Researcher: Which surface does this 94-residue minibinder cover on its target, a RelE-like cytotoxic translational repressor from a Pseudomonadota toxin-antitoxin system?

The target sequence is METKPITIVEIPAFLTAAGAIWTDEERAELIDYVARNPESGNVIPGTGGVRKLRWGRAGIGKRGGARVIYFYYRTDAPIYMLSAYAKAANVDLTPDQKKQVTKLTAILKEHHAVKGD

The starting binder is MKLEELEKINRELKEKLKEMAKKEGVEPTKTFSIGGEKFEITIRKGDFYLRIMFFDNKLDEEMLELIIKIADKANEILRNYPYLKNPIPLKKKR

Predicted starting complex, target first:
Amino acid sequence: METKPITIVEIPAFLTAAGAIWTDEERAELIDYVARNPESGNVIPGTGGVRKLRWGRAGIGKRGGARVIYFYYRTDAPIYMLSAYAKAANVDLTPDQKKQVTKLTAILKEHHAVKGD
Amino acid sequence: MKLEELEKINRELKEKLKEMAKKEGVEPTKTFSIGGEKFEITIRKGDFYLRIMFFDNKLDEEMLELIIKIADKANEILRNYPYLKNPIPLKKKR
């Protein structure tokens, strides 16, 4: 079986949070990395496919204090970039952004028939 | 988003993928986009993936479900297009 192309989806909550952390070009580099390394983030137990990945900030490097939350449940399904936050700034999502992520995660679990396997 | 909008997106995406395949050798950093104020779909040949951005305008549960439908359809078209080359490799050992 040959390699297959990947679809990466950035939802509004992710675009807003990531825009506060990275430039457009830096965000594109993150997307390139996730597309090439979809399993690099650690699975968050009990979520059916939500992963957390450490990623760098401008001038700080990969391990310099940002986290990326994304959903990857099956190799032939789209990857959804859900949220991001900078550790050092202790910035969190707004209440509306949290609603978006929570609702989308629930819908994704149902839509992709993600079971508690 | 309504079924009619999904059908339009389907046609436009098929056209862009066909164009990309015909123009073999598009540089890795070159992209072209489909969409408008609510979302943008970008295709990158060098890394060969679709990047879909949904902008924060008026998201409710119905729109979130449409995001999934658009993403699934785009992914299906991308993965089944017969002339695209050099897909992004899955993880390699070594």

Modeller: It covers an exposed strand edge, the target's I6 to E10, and the helices on either side. The binder's third strand pairs with that edge and reaches toward the target's L15, I31 and A35, while a binder helix lies against the target's P78, Y80, I107 and H111. Every structure and binding effect discussed here is computed, not measured.

Researcher: Take the starting binder as the current lead. Does P to E at position 89, in its tail loop, raise, lower or preserve predicted binding?

Modeller: It lowers it. P89 only grazes the target's T3, and the new design has no reliable pose. So faint a contact explains little, though proline's stiffness may help shape the tail.

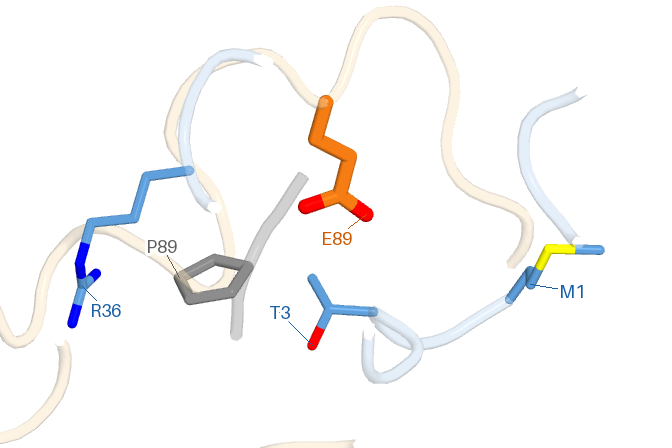
P to E at 89, overlaid on the earlier pose near the target's M1, T3 and R36, with the old side chain gray, the new one orange and target residues blue. The close-ups each come from a single predicted structure, whose polar contacts are dashed; the description keeps to bonds found in a majority of the models.

Researcher: Would you expect R to Q at position 51, in the third strand, with P to E at 87, in the tail, to loosen the hold?

Modeller: No, the predicted hold is about the same. R51 forms a salt bridge with the target's E10 and rests on its A28 and I31, but sits near its positive R27. Glutamine keeps just a hydrogen bond to E10, so lost attraction and relieved repulsion may cancel. Position 87 leaves the target's T3. Neither change is kept.

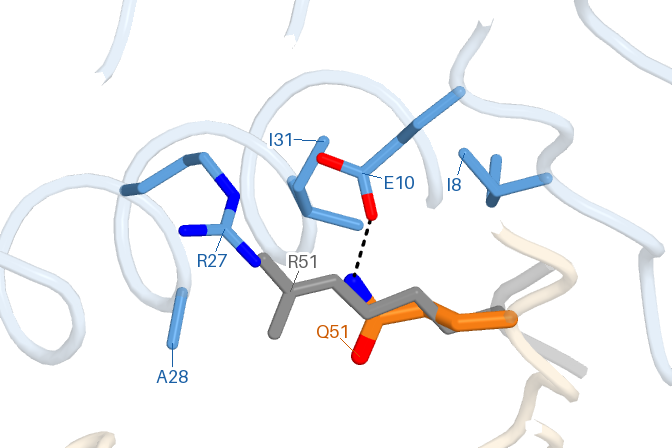
R to Q at 51, with the target's E10, R27, A28 and I31.

Researcher: Would D to W at position 56 and I to S at 88, both in loops, compromise the hold?

Modeller: Yes, severely, in the prediction. D56 lies against the target's P12, and I88 brushes its T3. No dependable pose emerges, so crowding by tryptophan and the loss of a hydrophobic tail residue are only guesses at the cause.

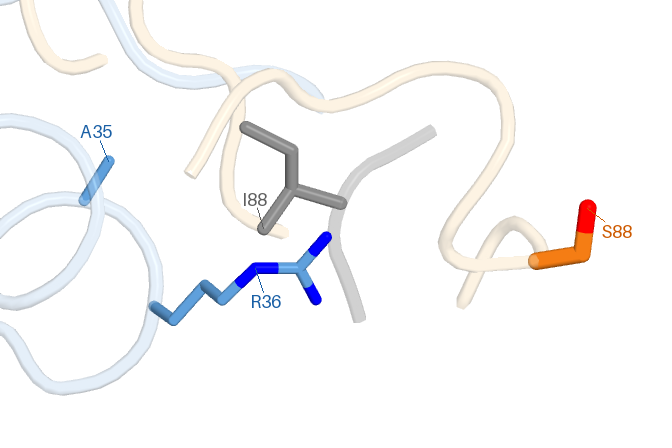
I to S at 88, overlaid on the earlier pose near the target's A35 and R36.

Researcher: A design with R to W at position 51 and A to E at 71, in the helix, binds about as well as the current lead. True or false?

Modeller: False; it is predicted to bind worse, with an uncertain pose. Tryptophan cannot form the salt bridge to the target's E10, and glutamate puts length and charge where a small alanine meets the target's P78 and Y80. Either could be responsible.

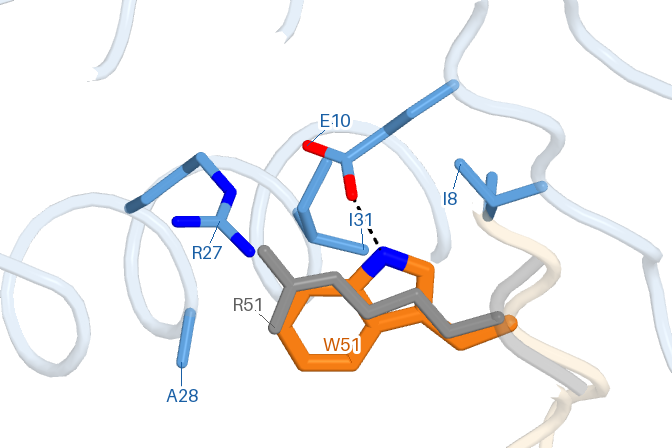
R to W at 51, with the target's E10, R27, A28 and I31.

Researcher: Are L to V at loop position 59 and L to A at helix position 78 likely to make the binder stickier?

Modeller: No, it is predicted to be less sticky. L59 touches the target's P12 and Q100, and L78 its P5. Both replacements are shorter and may lose hydrophobic contact, but the pose is too unsure to tell.

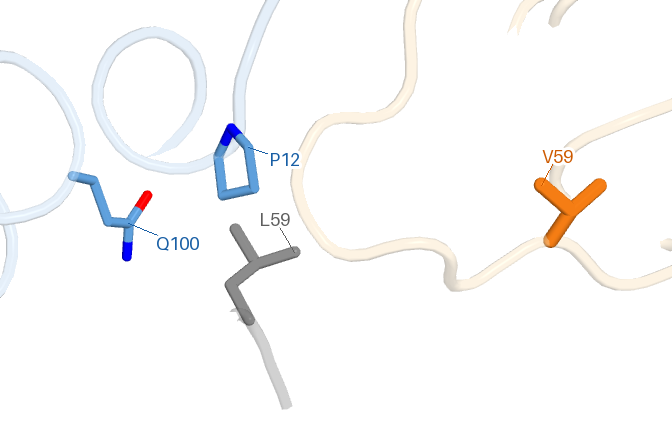
L to V at 59, overlaid on the earlier pose beside the target's P12 and Q100.

Researcher: G to K at loop position 46, with A to R at helix position 74, would impair recognition. True?

Modeller: True, predicted recognition suffers, and no convincing pose forms. The original residues only skim the target's R36 and T7, respectively. Lysine might be repelled by R36, or arginine might not fit, but the two effects cannot be separated.

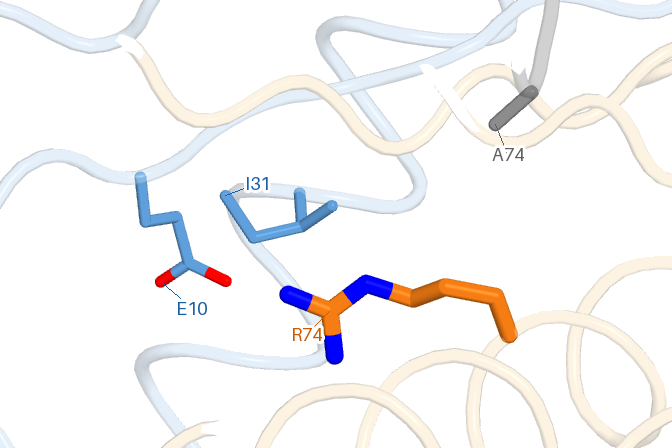
A to R at 74, overlaid on the earlier pose near the target's E10 and I31.

Researcher: Do G to E at position 46 and M to E at 53, in the third strand, raise, lower or preserve binding?

Modeller: They raise predicted binding, and this design becomes the current lead. Like methionine, E53 lies against the target's E10 and L15, but it adds a salt bridge to the target's R27. That plausibly outweighs the like charge of E10. E46 makes no lasting contact, though its share cannot be ruled out.

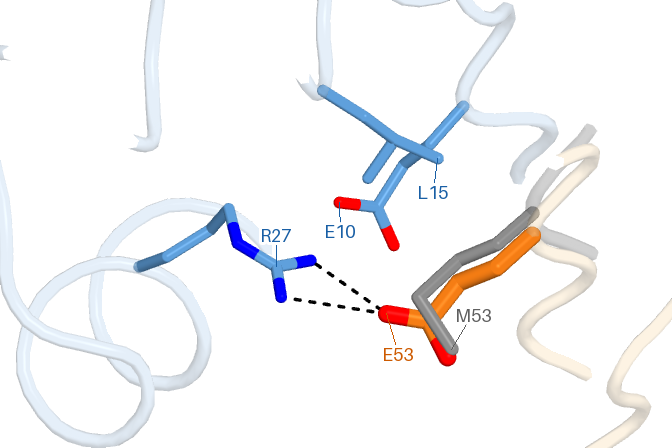
M to E at 53, with the target's E10, L15 and R27.

Researcher: Would you expect F to R at strand position 54, with K to N at 92 in the tail, to loosen the hold?

Modeller: Yes, the modelled hold loosens greatly, leaving no trustworthy pose. F54 covers the target's V9 and P12, and its backbone bonds to the target's E10. K92 has no regular contact, so I suspect the charge placed on that nonpolar patch.

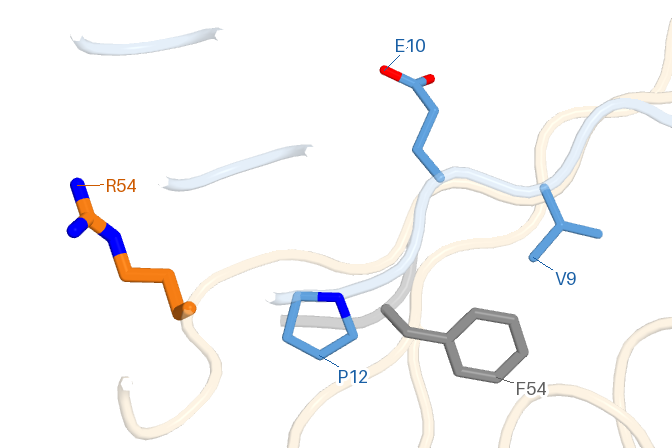
F to R at 54, overlaid on the earlier pose beside the target's V9, E10 and P12.

Researcher: Would K to Q at position 30, in the first strand, and P to E at 82, at the helix end, compromise the hold?

Modeller: Unlikely; the predicted hold tightens, and both changes enter the current lead. Position 30 stays clear of the target, while E82 gains a contact with the target's P5. The binder's R44 and Y49 also form new bonds to the target's D32, although its F48 leaves the target's A35 and R36. The benefit may come partly from this rearrangement.

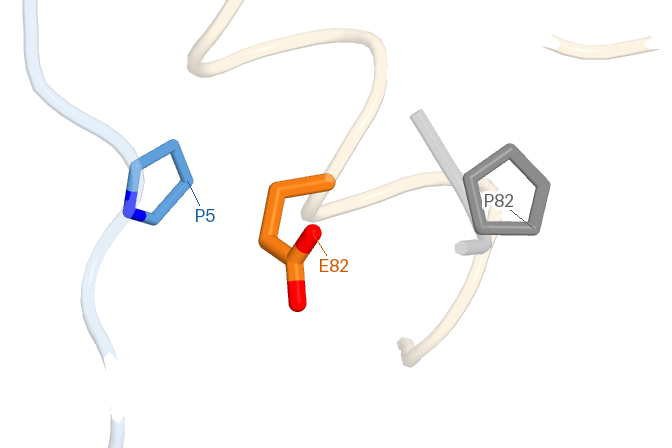
P to E at 82 beside the target's P5, with the old binder overlaid on the new pose.

Researcher: With F to Y at strand position 55 and A to P at helix position 74, binding stays about equal. True or false?

Modeller: False; it is predicted to be far worse. Tyrosine still meets the target's L15, and proline still skims its T7. However, the binder's R44 loses its salt bridge to the target's D32, and its Y49 leaves the target's I31. Proline may distort the helix and shift the interface.

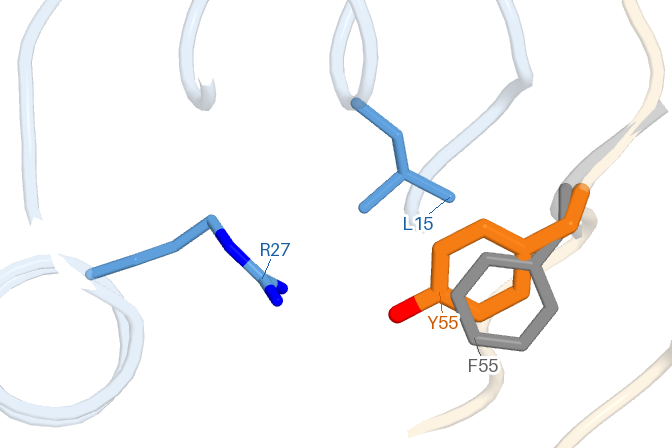
F to Y at 55, with the target's L15 and R27.

Researcher: Are I to P at strand position 52 and E to Q at 82 likely to make it stickier?

Modeller: No, far less sticky by prediction, with no settled pose. The backbone of I52 bonds to the target's I8 and E10, and its side chain covers the target's T7 and V9. Proline lacks the amide hydrogen needed for such pairing, making it a likelier cause than the mild change beside the target's P5.

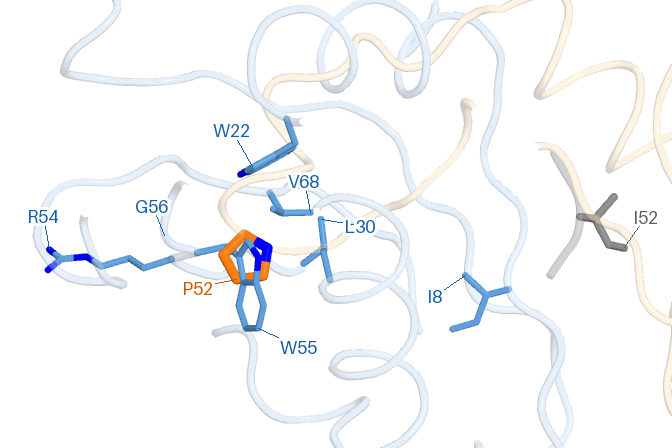
I to P at 52, overlaid on the earlier pose near the target's I8, W22 and L30.

Researcher: L to P at position 50, in the same strand, would impair recognition. True?

Modeller: True, predicted recognition drops sharply. L50 makes backbone hydrogen bonds with the target's I6 and I8. Proline keeps the I8 bond and the contact with the target's T7, but loses the I6 bond. Salt bridges to the target's D32 and R36 also disappear. As a lone change, this suggests that the binder depends on intact strand pairing.

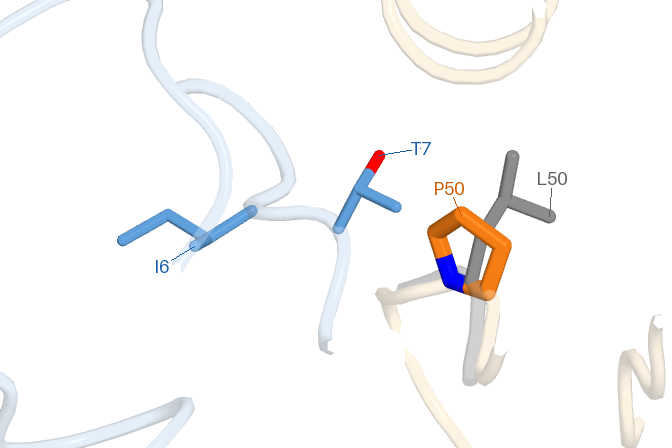
L to P at 50, with the target's I6 and T7.

Researcher: Do R to M at position 51 and N to P at helix position 75 raise, lower or preserve binding?

Modeller: They lower predicted binding greatly, and the pose is unresolved. Methionine gives up the polar link to the target's E10, which glutamine retains. N75 hydrogen-bonds to the target's T7 and the backbone of its D76; proline offers neither side-chain bond and may bend the helix.

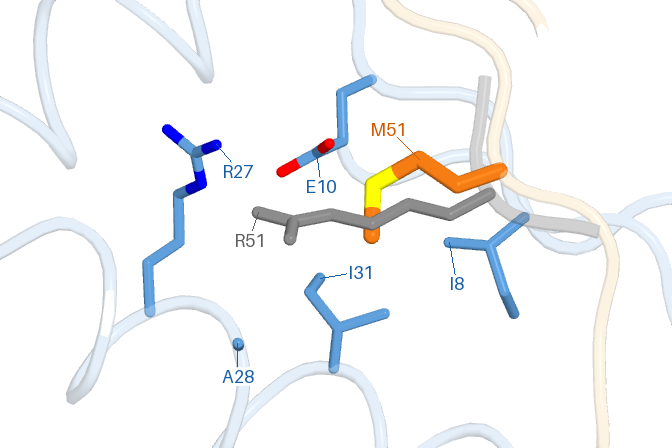
R to M at 51, with the target's E10, R27, A28 and I31.

Researcher: Would you expect Y to R at position 49 and E to Y at 53, both in the third strand, to loosen the hold?

Modeller: Yes, the computed hold is much looser. Y49 nestles among the target's I6, I8, I31 and A35 and hydrogen-bonds to its D32. Arginine gains a salt bridge with D32, but loses I8 and I31 and approaches the target's positive R36. Tyrosine at 53 forfeits the bridge to the target's R27. Both changes may contribute.

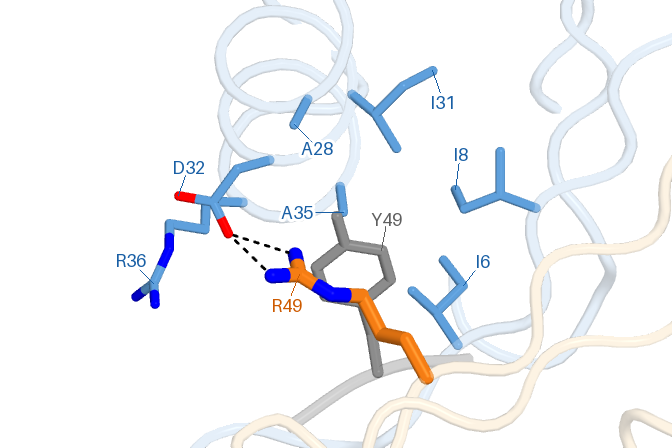
Y to R at 49, with the target's I6, I8, I31, D32, A35 and R36.

Researcher: Would E to S at position 53 and F to N at 54 compromise the hold?

Modeller: Yes, the predicted loss is large. Serine hydrogen-bonds to the target's E10 but reaches neither its L15 nor its R27. Asparagine keeps the backbone bond but uncovers the target's V9, and the binder's L50 unpairs from the target's I6. Short polar side chains seem to cover this stretch poorly.

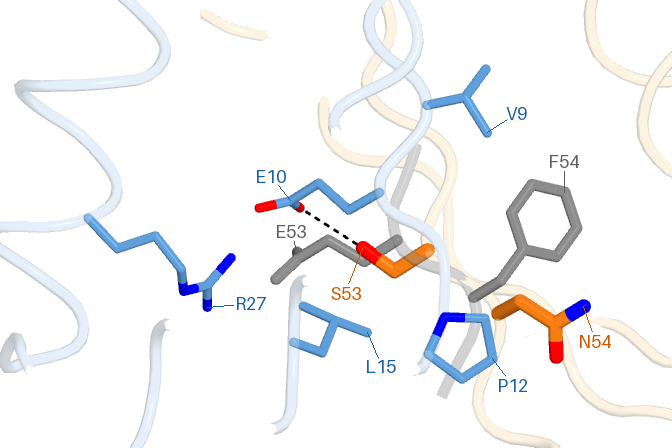
E to S at 53 and F to N at 54, with the target's V9, E10, P12, L15 and R27.

Researcher: L to Y at helix position 78 leaves binding about equal. True or false?

Modeller: False; it is predicted to bind worse. In the current lead, leucine touches the target's P5 and I6, whereas tyrosine touches only P5. Salt bridges to the target's D32 and R36 also go, so the larger ring may nudge the binder out of place.

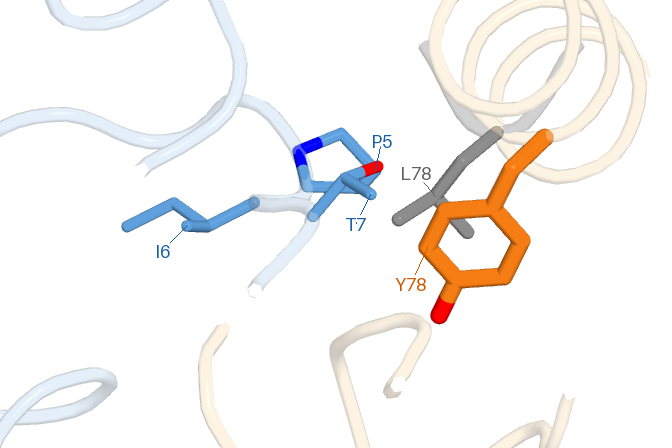
L to Y at 78, with the target's P5, I6 and T7.

Researcher: Are L to N at position 78 and E to K at 82 likely to make it stickier?

Modeller: No, predicted binding is about unchanged, so the current lead stays. Asparagine trades leucine's packing for hydrogen bonds to the target's T7 and the backbone of its I6. Lysine leaves the target's P5, but the binder's Y83 takes up that contact. These exchanges apparently balance.

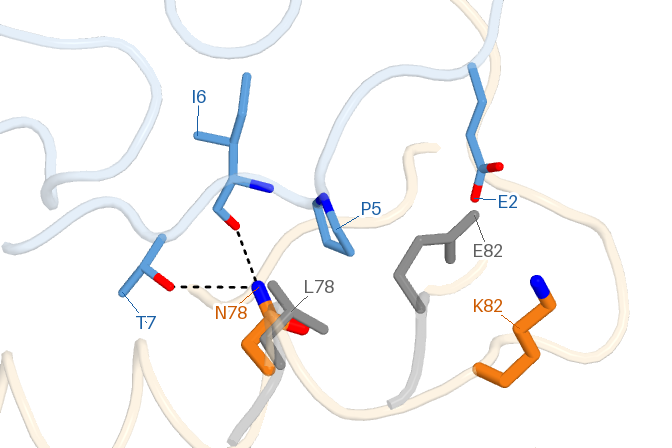
L to N at 78 and E to K at 82, with the target's P5, I6 and T7.

Researcher: D to P at position 47, in the loop before the third strand, would impair recognition. True?

Modeller: Not true; predicted recognition improves, making this the current lead. D47 has a salt bridge with the target's R36 but sits near its negative D32. Proline rests against the target's D32, A35 and R36, and the binder's E46 gains a backbone hydrogen bond to R36. Less repulsion and a stiffer loop probably repay the lost bridge.

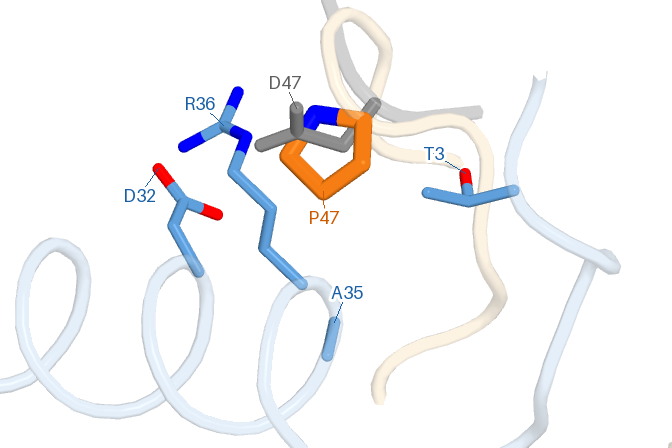
D to P at 47, with the target's D32, A35 and R36.

Researcher: Do E to D at position 53 and F to L at 54 raise, lower or preserve binding?

Modeller: They lower predicted binding, so neither is kept. Aspartate retains the bridge to the target's R27 but no longer rests on its E10. Leucine still covers the target's V9 and P12 and adds its I11. The contacts hardly explain the drop, though smaller side chains may fit less snugly.

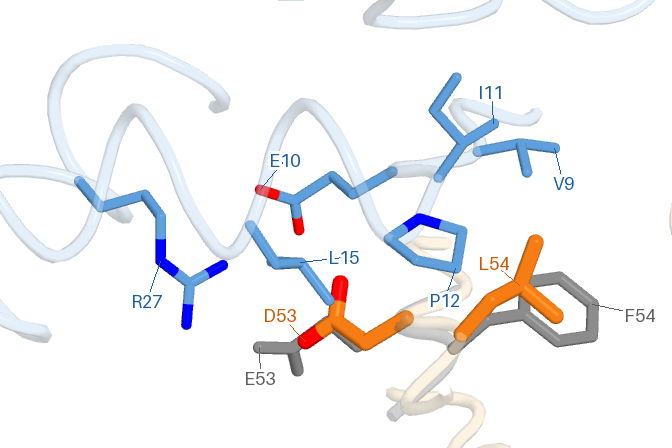
E to D at 53 and F to L at 54, with the target's V9, E10, I11, P12, L15 and R27.

Researcher: Which design is best overall, and what does this target want?

Modeller: The best carries K to Q at 30, G to E at 46, D to P at 47, M to E at 53 and P to E at 82. It is predicted to bind far better than the start, with a confidently modelled interface.

Its sequence is MKLEELEKINRELKEKLKEMAKKEGVEPTQTFSIGGEKFEITIRKEPFYLRIEFFDNKLDEEMLELIIKIADKANEILRNYEYLKNPIPLKKKR

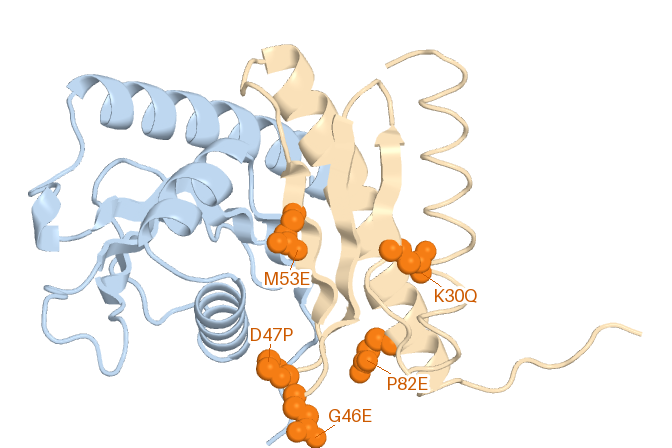
The final complex, with the target pale blue, the binder pale orange and side chains that differ from the start as orange spheres.

Modeller: The predictions favor an unbroken strand whose positions 50, 52 and 54 pair with the target's I6, I8 and E10. Along it, they favor tyrosine at 49 among the target's isoleucines, arginine or glutamine at 51 for its E10, glutamate at 53 for its R27, and phenylalanine at 54 over its V9 and P12. Proline suits loop position 47, beside the target's D32 and R36.

On the binder's helix, the favored design keeps hydrophobic L64 and I68 against the target's I107, a small A71 against its P78 and Y80, and a hydrogen-bonding N75 at its T7. Position 78 accepts leucine or, with lysine at 82, asparagine. The predictions argue against proline in the pairing strand and tyrosine at 78. Less certainly, since those changes come in pairs, they also argue against proline at 74 or 75 and charged or short polar side chains at 54.